# Redesigning an antibody Fv against a fungal ADF-H domain

The target is an ADF-H domain-containing protein from Pyronemataceae, possibly represented by a single domain: MSSSGVTLPLSQEALEALSLMRAGGFVNLVQLAINMEKETIELAGASTSAIRDFTHVIADDSPRFSFFVFKRELPDVPVFIYTCPPDSKIKEKMLYASCRASVVAQVEQECGLRISRKLEATNPEEIGEAQLIEELHPKKIEKVSFARPKRPGRR

The starting antibody Fv has these heavy-chain and light-chain variable domains: VH: QVQLQQPGAELVKPGASVKLSCKASGYTNTVYFSNWVKQRPGQGLEWIGNILLKTGNTNYNERFKSKATLTVDTSSSTAYMQLSSLTSDDSAVYYCARLPLSDLYLDYWGQGTLVTVSA VL: EIVMTQAAPSVPVTPGESVSISCRSSKSLLYSEEYNLLYWFLQRPGQSPQLLIYRASNRFSGVPDRFSGSGSGTAFTLRISRVEAEDVGVYYCLQQSELPFTFGAGTKLELK

This is the structural model for those sequences.
């Protein structure tokens, strides 16, 4: 995936939170937001959250770039989640959409996270565990349970 | 040099609430979790929860969710823990400790606040 | 919730001896085949806990090299070579692999 559109810098604290996720700390959800005035991508949240709690943790009135890792599942599966509520301001929607590819590229390059899947939703309540599992298991023959890593990943 | 400043003692009555503070000095970065730990006299350490100073995100030990409420004042680098509906079981020393996001360790600890719940 | 077990409540020691303090976890603390999220603290009498070892085997800044940590997965050891009088106190292990964070019950190091 290549960067196109707009690239805004990640703040140092955003990089630190994402690095904490990679290093195996307790944080499994990091939220980033664009500071429209400074034109930087800043840390908006860091927590240990279950998917069922996303409606309470991820903002539902403004866009967010979220990075989520299944911490107690093997292998760990880093996921990018872009939420863009329909009532968001048009300038915000456009800027987040323009930055989406570059923010993932920056995170992979600067923090060493390898994003397995990229998801998009209008509201955090649309993100369910069953939906996320379906997005993480590309169709194979009928059924493939989560197993120890065999592919595609190499470490 | 980082210091976490806590008041030395609080004497409170059963049923009341108390709000404990933990003020960081010598370091103005707010990108860390303030962690709270309980130690009853002569006993071990028990993690209560933490709060990210910059954003106010909280994580609680389920055993303390109805007892403790964590808040922050980011501009003064101060974390707070309110303990409610106090009983004698809440008499303990309460420590705060810093967990920076850049590393996964509790590097600085406050001196602790001795809370005594007495009629 | 991960249970941390320090089987010995106390360990007597003569100054100059070496000692080992054990800690076991009810679940593996190994993350990504690389990091053990296990930490050791010393609480001297009347003081706050202080960090000694992070991620099982790394000495924190300013900690003397007579302290070392080892182990992986579910079994961990803190070794103190050439024990000094200032080393007396209670040693706690802590896991940070999952919430809630949990401590062992502590092992008291006492001079004989």
């Amino acid at each position: 995936m290549s960067s196109s559109g707009v690239t805004l810098p990640l703040s140092q604290e955003a990089l630190e939170a994402l690095s904490l996720m990679r290093a195996g700390g307790f944080v499994n959800l990091v939220q980033l937001a664009i500071n429209m005035e400074k034109e930087t991508i800043e840390l908006a949240g860091a927590s240990t959250s279950a998917i069922r709690d996303f409606t309470h943790v991820i903002a539902d009135d403004s866009p967010r770039f979220s990075f989520f890792v299944f911490k107690r599942e093997l292998p760990d599966v880093p996921v990018f989640i872009y939420t863009c509520p329909p009532d968001s301001k048009i300038k915000e929607k456009m800027l987040y959409a323009s930055c989406r590819a570059s923010v993932v590229a920056q995170v992979e390059q600067e923090c060493g996270l390898r994003i397995s899947r990229k998801l998009e939703a209008t509201n955090p309540e649309e993100i369910g565990e069953a939906q996320l599992i379906e997005e993480l298991h590309p169709k194979k023959i009928e059924k493939v349970s989560f197993a120890r890593p065999k592919r595609p990943g190499r470490r | 040099q980082v210091q976490l400043q806590q008041p030395g003692a609080e004497l409170v009555k059963p049923g009341a609430s108390v709000k404990l503070s933990c003020k960081a000095s010598g370091y103005t970065n707010t990108v860390y979790f303030s962690n709270w730990v309980k130690q009853r006299p002569g006993q071990g350490l028990e993690w209560i929860g933490n709060i990210l100073l910059k954003t106010g995100n909280t994580n609680y030990n389920e055993r303390f969710k109805s007892k403790a409420t964590l808040t922050v004042d980011t501009s003064s680098s101060t974390a707070y823990m309110q303990l409610s509906s106090l009983t004698s079981d809440d008499s303990a020393v309460y420590y705060c400790a810093r967990l920076p996001l850049s590393d996964l360790y509790l590097d600085y600890w406050g001196q602790g606040t001795l809370v005594t719940v007495s009629a | 919730e991960i249970v941390m077990t320090q089987a010995a409540p106390s360990v007597p020691v003569t100054p100059g001896e070496s000692v080992s303090i054990s800690c076991r976890s009810s679940k593996s603390l190994l993350y990504s085949e690389e990091y053990n999220l296990l930490y050791w603290f010393l609480q001297r009498p009347g003081q706050s806990p202080q960090l000694l070892i992070y991620r099982a085997s790394n000495r924190f800044s300013g900690v003397p090299d007579r302290f070392s940590g080892s182990g992986s997965g579910t079994a961990f050891t803190l070794r103190i070579s050439r024990v000094e009088a200032e080393d007396v106190g209670v040693y706690y292990c802590l896991q940070q692999s999952e919430l809630p964070f949990t401590f062992g019950a502590g092992t008291k190091l006492e001079l004989k």

On the target, the site comprises a helical stretch from Glu13 to Ala23, a loop from Gly24 to Val27, and a strand from Leu43 to Ser47, with Thr48 and Asp76 in nearby loops. Residues are numbered sequentially along each chain, not by an antibody scheme.

All structures and outcomes here are computed predictions about the interface, not measurements. Each mutant is made from, and compared with, the best design so far.

## Heavy-chain p.Asn50Asp and p.Leu101Met

Heavy-chain Asn50, in CDR-H2, grazes target Phe26, while Leu101 in CDR-H3 rests on the target helix at Glu16, Ala17 and Leu20. The mutant ranks far worse and is discarded. It has no reliable pose. A charge beside an aromatic ring could be costly, as could a more flexible side chain against the helix, but the edits cannot be separated.

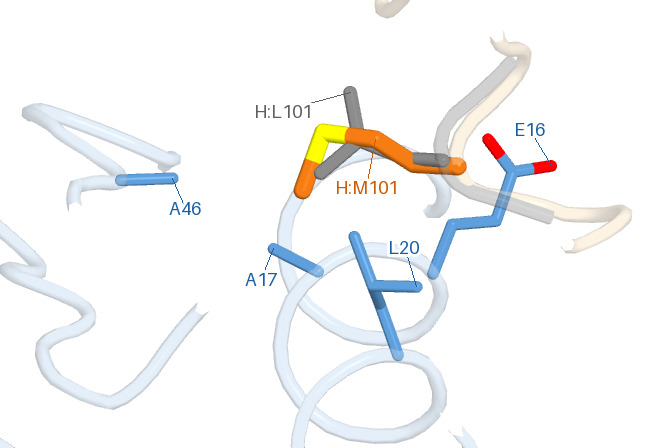
Heavy-chain p.Leu101Met near target Glu16, Ala17, Leu20 and Ala46, with the old side chain gray, the new one orange and target residues blue. Only one of the repeated predictions is pictured each time, with dashes for its possible hydrogen bonds; some don't hold up in repeat predictions, and the text doesn't count them.

## Light-chain p.Leu37His and p.Ser97Ala

Light-chain Leu37, in CDR-L1, just reaches target Gly24, and Ser97 in CDR-L3 has no lasting contact. The mutant is predicted to bind more tightly, and both edits are kept. His37 packs against Gly24 and hydrogen-bonds to the backbone of target Ala23, which a leucine side chain cannot do. Ala97 brushes target Gly24 to Phe26, and heavy-chain Leu101 loses its contact with Glu16. The new hydrogen bond is a plausible source of the gain.

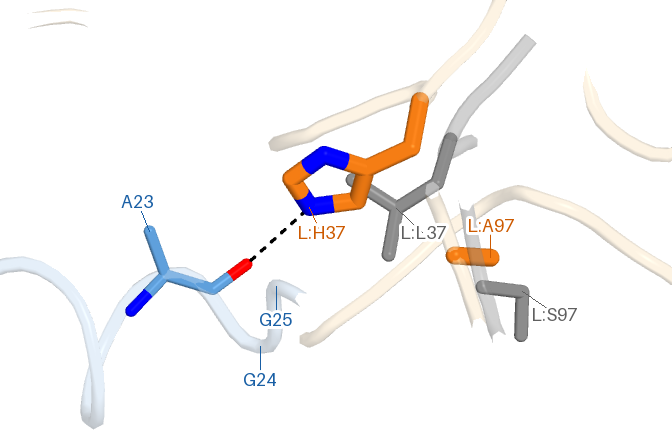
Light-chain p.Leu37His and p.Ser97Ala near target Ala23, Gly24 and Gly25.

## Heavy-chain p.Phe33Tyr and p.Leu101Tyr

Heavy-chain Phe33, in CDR-H1, lies against target Phe26, Val27 and Ala46, and Leu101 against Ala17 and Leu20. The calculation strongly disfavors the mutant, so it is dropped. No dependable complex emerges. Either a hydroxyl on the nonpolar patch or a bulky ring against the helix could be responsible.

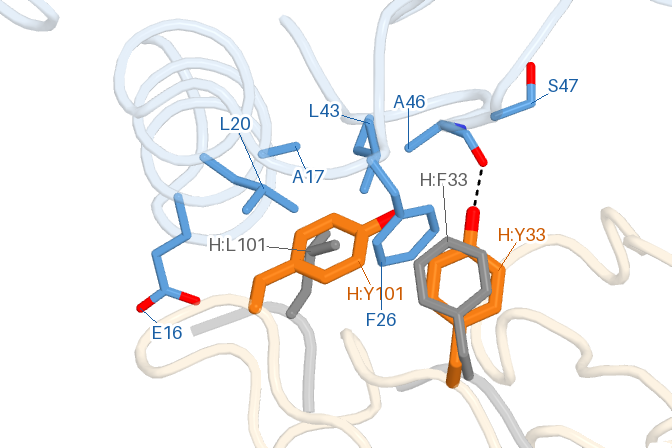
Heavy-chain p.Phe33Tyr and p.Leu101Tyr, with target residues including Ala17, Leu20, Phe26 and Ala46.

## Light-chain p.Tyr31Gly

Light-chain Tyr31, in CDR-L1, covers target Ala23, Gly24 and Asp76 and hydrogen-bonds to Asp76. The mutant is expected to be a weaker binder, and tyrosine stays. Gly31 only skims Ala23, and light-chain His37 loses both its hydrogen bond and its packing. Light-chain Ser32 gains a hydrogen bond to the backbone of target Arg22, and Glu33 a salt bridge to that residue, but these do not compensate. The ring probably helps position the loop as well as covering the target.

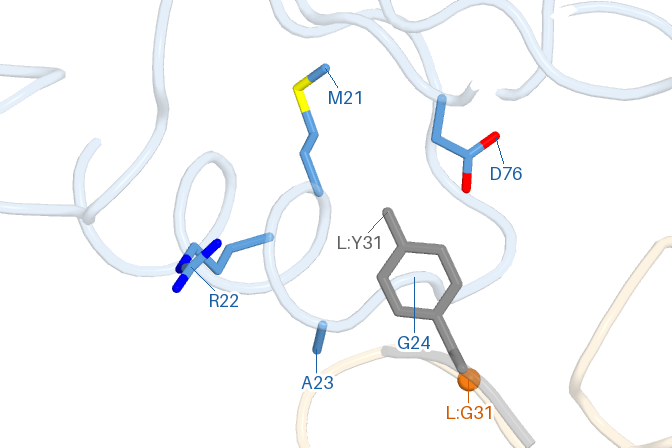
Light-chain p.Tyr31Gly near target Arg22, Ala23, Gly24 and Asp76.

## Heavy-chain p.Leu104Gly

Heavy-chain Leu104, in CDR-H3, packs against target Leu20 and Phe26. The mutant ranks better and becomes the best design so far. Gly104 has only a faint contact with Leu20, but heavy-chain Leu101 regains Glu16. Removing the side chain may let CDR-H3 settle against the helix, so a hydrophobic contact is not always worth the space it occupies.

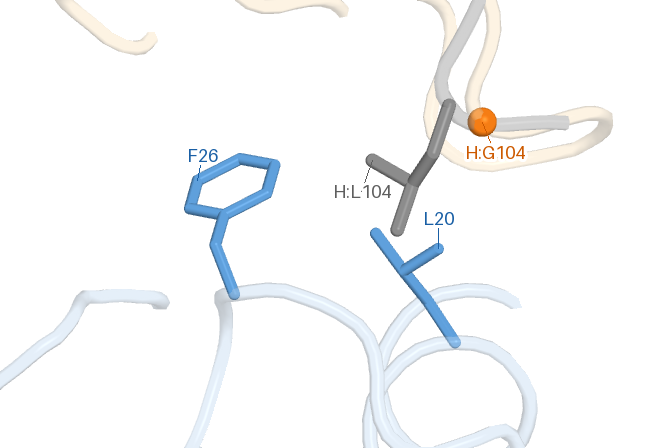
Heavy-chain p.Leu104Gly beside target Leu20 and Phe26.

## Light-chain p.Tyr31Asp and p.Glu34Asp

Light-chain Tyr31 still contacts target Ala23, Gly24 and Asp76, whereas Glu34 has no steady partner. The mutant is predicted to bind more weakly and is set aside. Asp31 retains only Gly24, Asp34 makes no steady contact, and the salt bridge from light-chain Glu33 to target Arg22 reappears. As with glycine, loss of the ring is the likely cost, perhaps compounded by repulsion from Asp76.

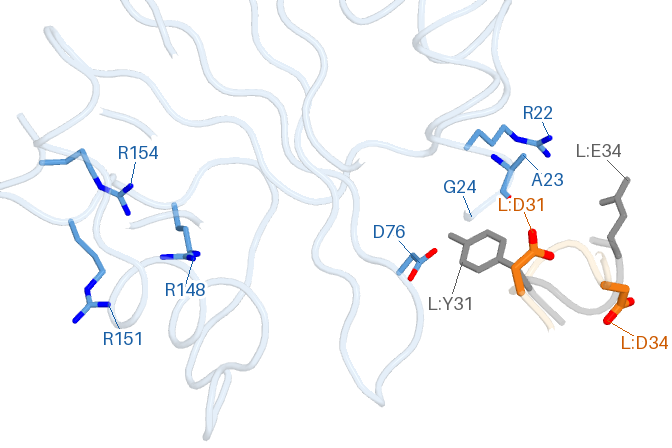
Light-chain p.Tyr31Asp and p.Glu34Asp, with target residues including Arg22, Ala23, Gly24 and Asp76.

## Heavy-chain p.Val31Ala and p.Lys54Leu, light-chain p.Leu99Ala

Heavy-chain Val31 (CDR-H1) rests on target Glu13. Lys54 (CDR-H2), initially salt-bridged to Glu13, now only grazes Leu43. Light-chain Leu99 (CDR-L3) meets target Phe26 and Thr48. The calculation favors the mutant, and all three edits are carried forward.

Leu54 packs against Glu13 and Leu43, Ala31 lightly touches Glu13 and Glu16, and Ala99 keeps only Thr48. Heavy-chain Thr55 gains packing with Leu43, and light-chain His37 with Ala23. Leucine may suit Leu43 and the carbon portion of Glu13 better than an unpaired lysine does, although no edit can be credited alone.

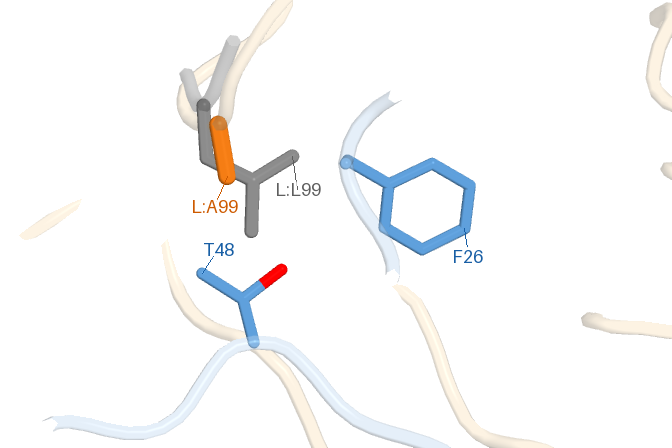
Light-chain p.Leu99Ala beside target Phe26 and Thr48.

## Heavy-chain p.Leu52Lys and p.Ser102Tyr, light-chain p.Glu34Asp

Heavy-chain Leu52 (CDR-H2) brushes target Leu43 and Ala46, Ser102 (CDR-H3) sits against Glu16, and light-chain Glu34 skims Arg22. The mutant is expected to be a much weaker binder and is not kept. Its placement is uncertain. Lys52 may bring an unwelcome polar group to the nonpolar strand surface, or Tyr102 may crowd the helix.

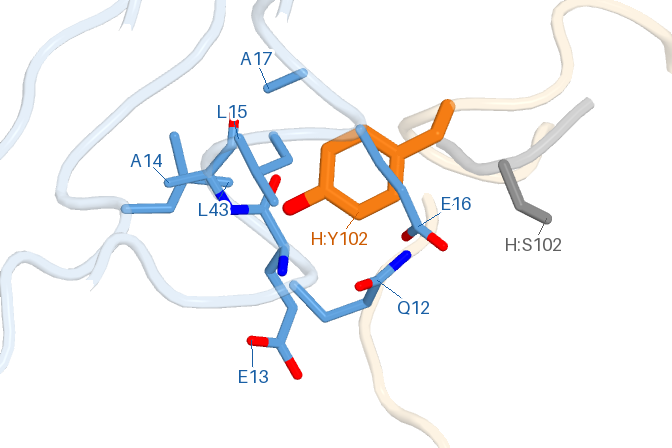
Heavy-chain p.Ser102Tyr laid onto the earlier design's pose, near target Gln12 to Ala17 and Leu43.

## Heavy-chain p.Asn57Thr and light-chain p.Ala97Ser

Heavy-chain Asn57, in CDR-H2, packs against target Gly45 and Ala46 and hydrogen-bonds to the Ala46 backbone. Light-chain Ala97 brushes target Gly24 to Phe26. The mutant ranks about the same, and neither edit is adopted. Thr57 lacks the hydrogen bond but packs against Gly45 and Ser47, and heavy-chain Asn59 also reaches Ser47. Ser97 stays peripheral, while light-chain Tyr35 loses a hydrogen bond to target Arg22. The new packing may offset the lost bonds.

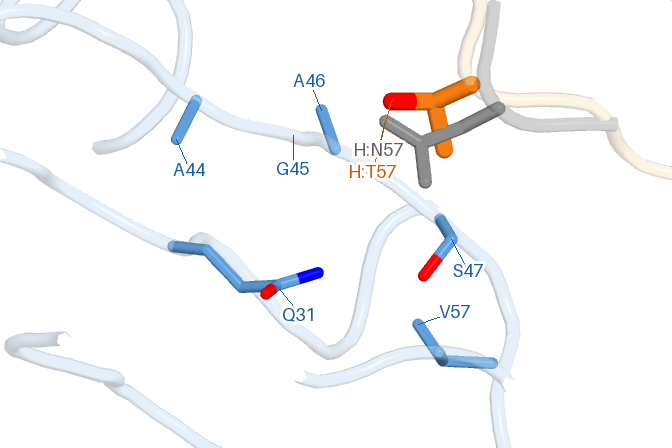
Heavy-chain p.Asn57Thr, with target residues including Ala44 to Ser47.

## Heavy-chain p.Leu52Asn, light-chain p.Leu29Met and p.Phe101Ser

Heavy-chain Leu52 lightly contacts target Leu43 and Ala46. Light-chain Leu29 (CDR-L1) has no steady contact, while Phe101 (CDR-L3) lies against target Phe26. Predicted binding is far weaker, and the edits are discarded. No trustworthy pose is found. Losing an aromatic partner for Phe26 is one likely cause. Another is polarity at position 52, which the lysine mutant shares.

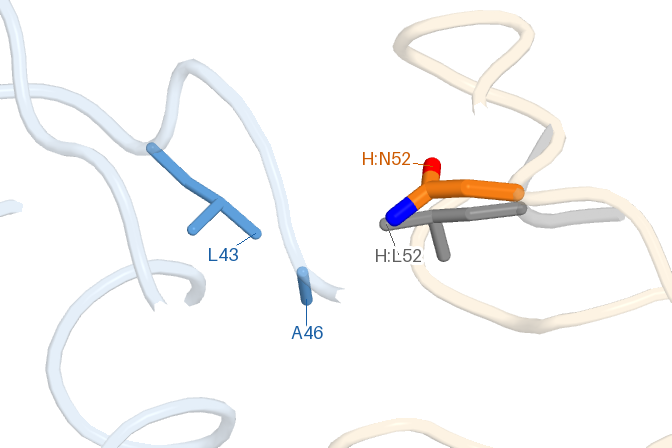
Heavy-chain p.Leu52Asn laid onto the earlier design's pose, beside target Leu43 and Ala46.

## Light-chain p.Ala97Ser

Light-chain Ala97, in glancing contact with target Gly24 to Phe26, now reverts on its own. The calculation shows no clear preference, so alanine remains. Ser97 makes the same light contacts. This suggests that His37 supplied the earlier gain, although other positions have changed since.

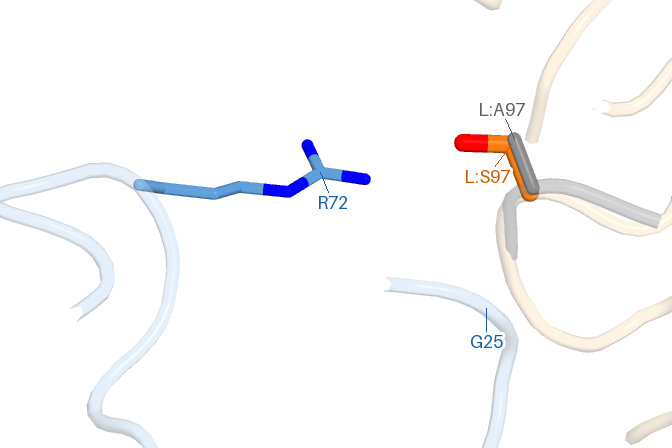
Light-chain p.Ala97Ser with target Gly25 and Arg72.

## Heavy-chain p.Leu54Met, light-chain p.Ser28Leu and p.Leu29Asp

Heavy-chain Leu54 packs against target Glu13 and Leu43, while light-chain Ser28 and Leu29 have no steady contacts. The mutant is expected to bind about as well and is not adopted. Met54 keeps both contacts, as might be expected of a similarly nonpolar residue, and Leu28 and Asp29 remain unengaged. Light-chain Tyr31 and Tyr35 lose their hydrogen bonds to target Asp76 and Arg22, which suggests that neither bond is essential.

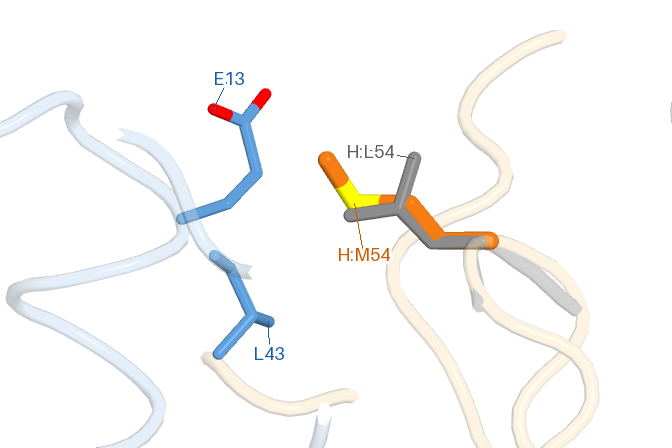
Heavy-chain p.Leu54Met beside target Glu13 and Leu43.

## Heavy-chain p.Phe33Leu and p.Thr55Asn

Heavy-chain Phe33 spans target Phe26, Val27 and Ala46, and Thr55 in CDR-H2 lies along Leu43 to Gly45. The mutant ranks far worse and is dropped. Leu33 reaches only Phe26, and Asn55 trades packing for a hydrogen bond to the Ala44 backbone. Heavy-chain Leu52 and Leu101 gain contacts with Gly45 and Ala46, but Leu54 loses Glu13, Asn57 loses Gly45 and Leu101 loses Glu16. One hydrogen bond apparently cannot replace broad packing, though either edit could dominate.

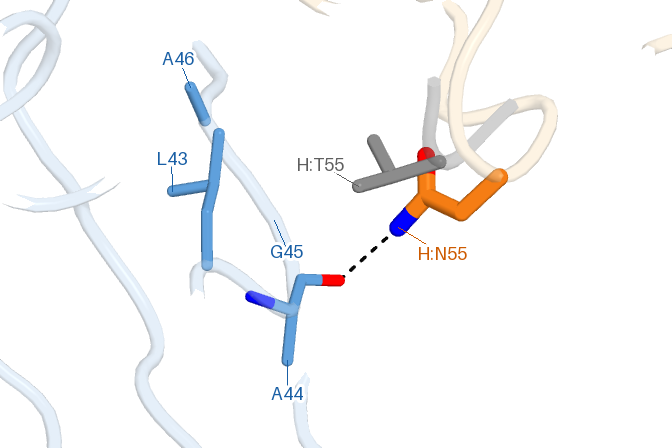
Heavy-chain p.Thr55Asn along target Leu43 to Ala46.

## Heavy-chain p.Ser102Lys

Heavy-chain Ser102 rests against target Glu16. Predicted binding is essentially unchanged, and serine stays. Lys102 packs against Glu16 without forming a salt bridge, which may explain why the opposite charges bring no benefit. Elsewhere, heavy-chain Asn59 gains target Ser47, and the hydrogen bond from light-chain Tyr31 shifts to the Asp76 backbone.

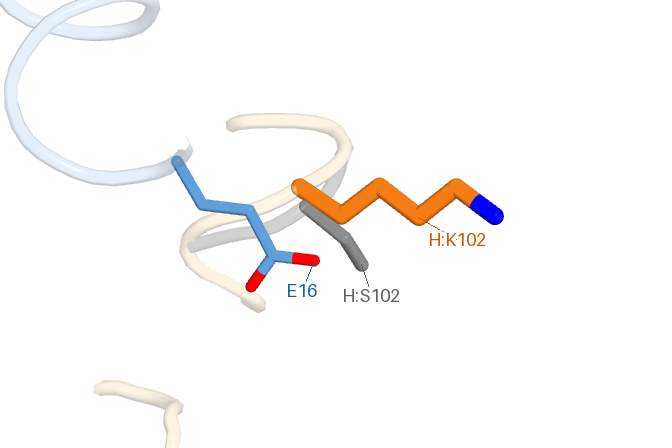
Heavy-chain p.Ser102Lys beside target Glu16.

## The resulting design

The best design overall carries heavy-chain p.Val31Ala, p.Lys54Leu and p.Leu104Gly with light-chain p.Leu37His, p.Ser97Ala and p.Leu99Ala. It ranks far better than the start, and its interface is predicted with confidence.

Its sequence is: VH: QVQLQQPGAELVKPGASVKLSCKASGYTNTAYFSNWVKQRPGQGLEWIGNILLLTGNTNYNERFKSKATLTVDTSSSTAYMQLSSLTSDDSAVYYCARLPLSDGYLDYWGQGTLVTVSA VL: EIVMTQAAPSVPVTPGESVSISCRSSKSLLYSEEYNHLYWFLQRPGQSPQLLIYRASNRFSGVPDRFSGSGSGTAFTLRISRVEAEDVGVYYCLQQAEAPFTFGAGTKLELK

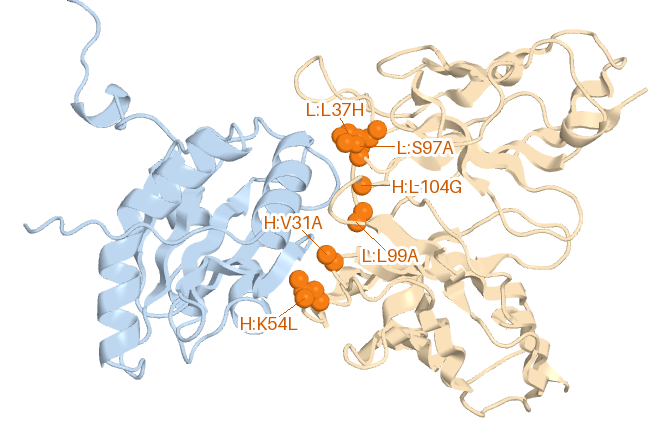
The whole final complex, with the target pale blue, the binder pale orange and side chains that differ from the start as orange spheres.

## What this target wants from a binder

The predictions favor nonpolar packing around target Phe26, supplied by heavy-chain Phe33 and Leu99 and light-chain Phe101. Along the target helix, they favor leucine at heavy-chain 101 and glycine over leucine at 104. Along the strand, they favor keeping heavy-chain Leu52 and Thr55, with leucine or methionine at 54. Much of this support comes from combined edits.

Around target Ala23 and Gly24, the calculation favors the ring of light-chain Tyr31 and the backbone hydrogen bond of His37. Heavy-chain Asn57 and Asn59 also bond to the target backbone, although threonine appears tolerated at 57. Light-chain 28, 29 and 97 seem permissive, and heavy-chain 102 accepts serine or lysine.

The predictions argue against removing the ring at light-chain 31 and, less directly, against altering heavy-chain Phe33 or Leu101 or placing polar residues at heavy-chain 52. They favor close fit and hydrogen bonds to the target backbone, and show no benefit from added charge.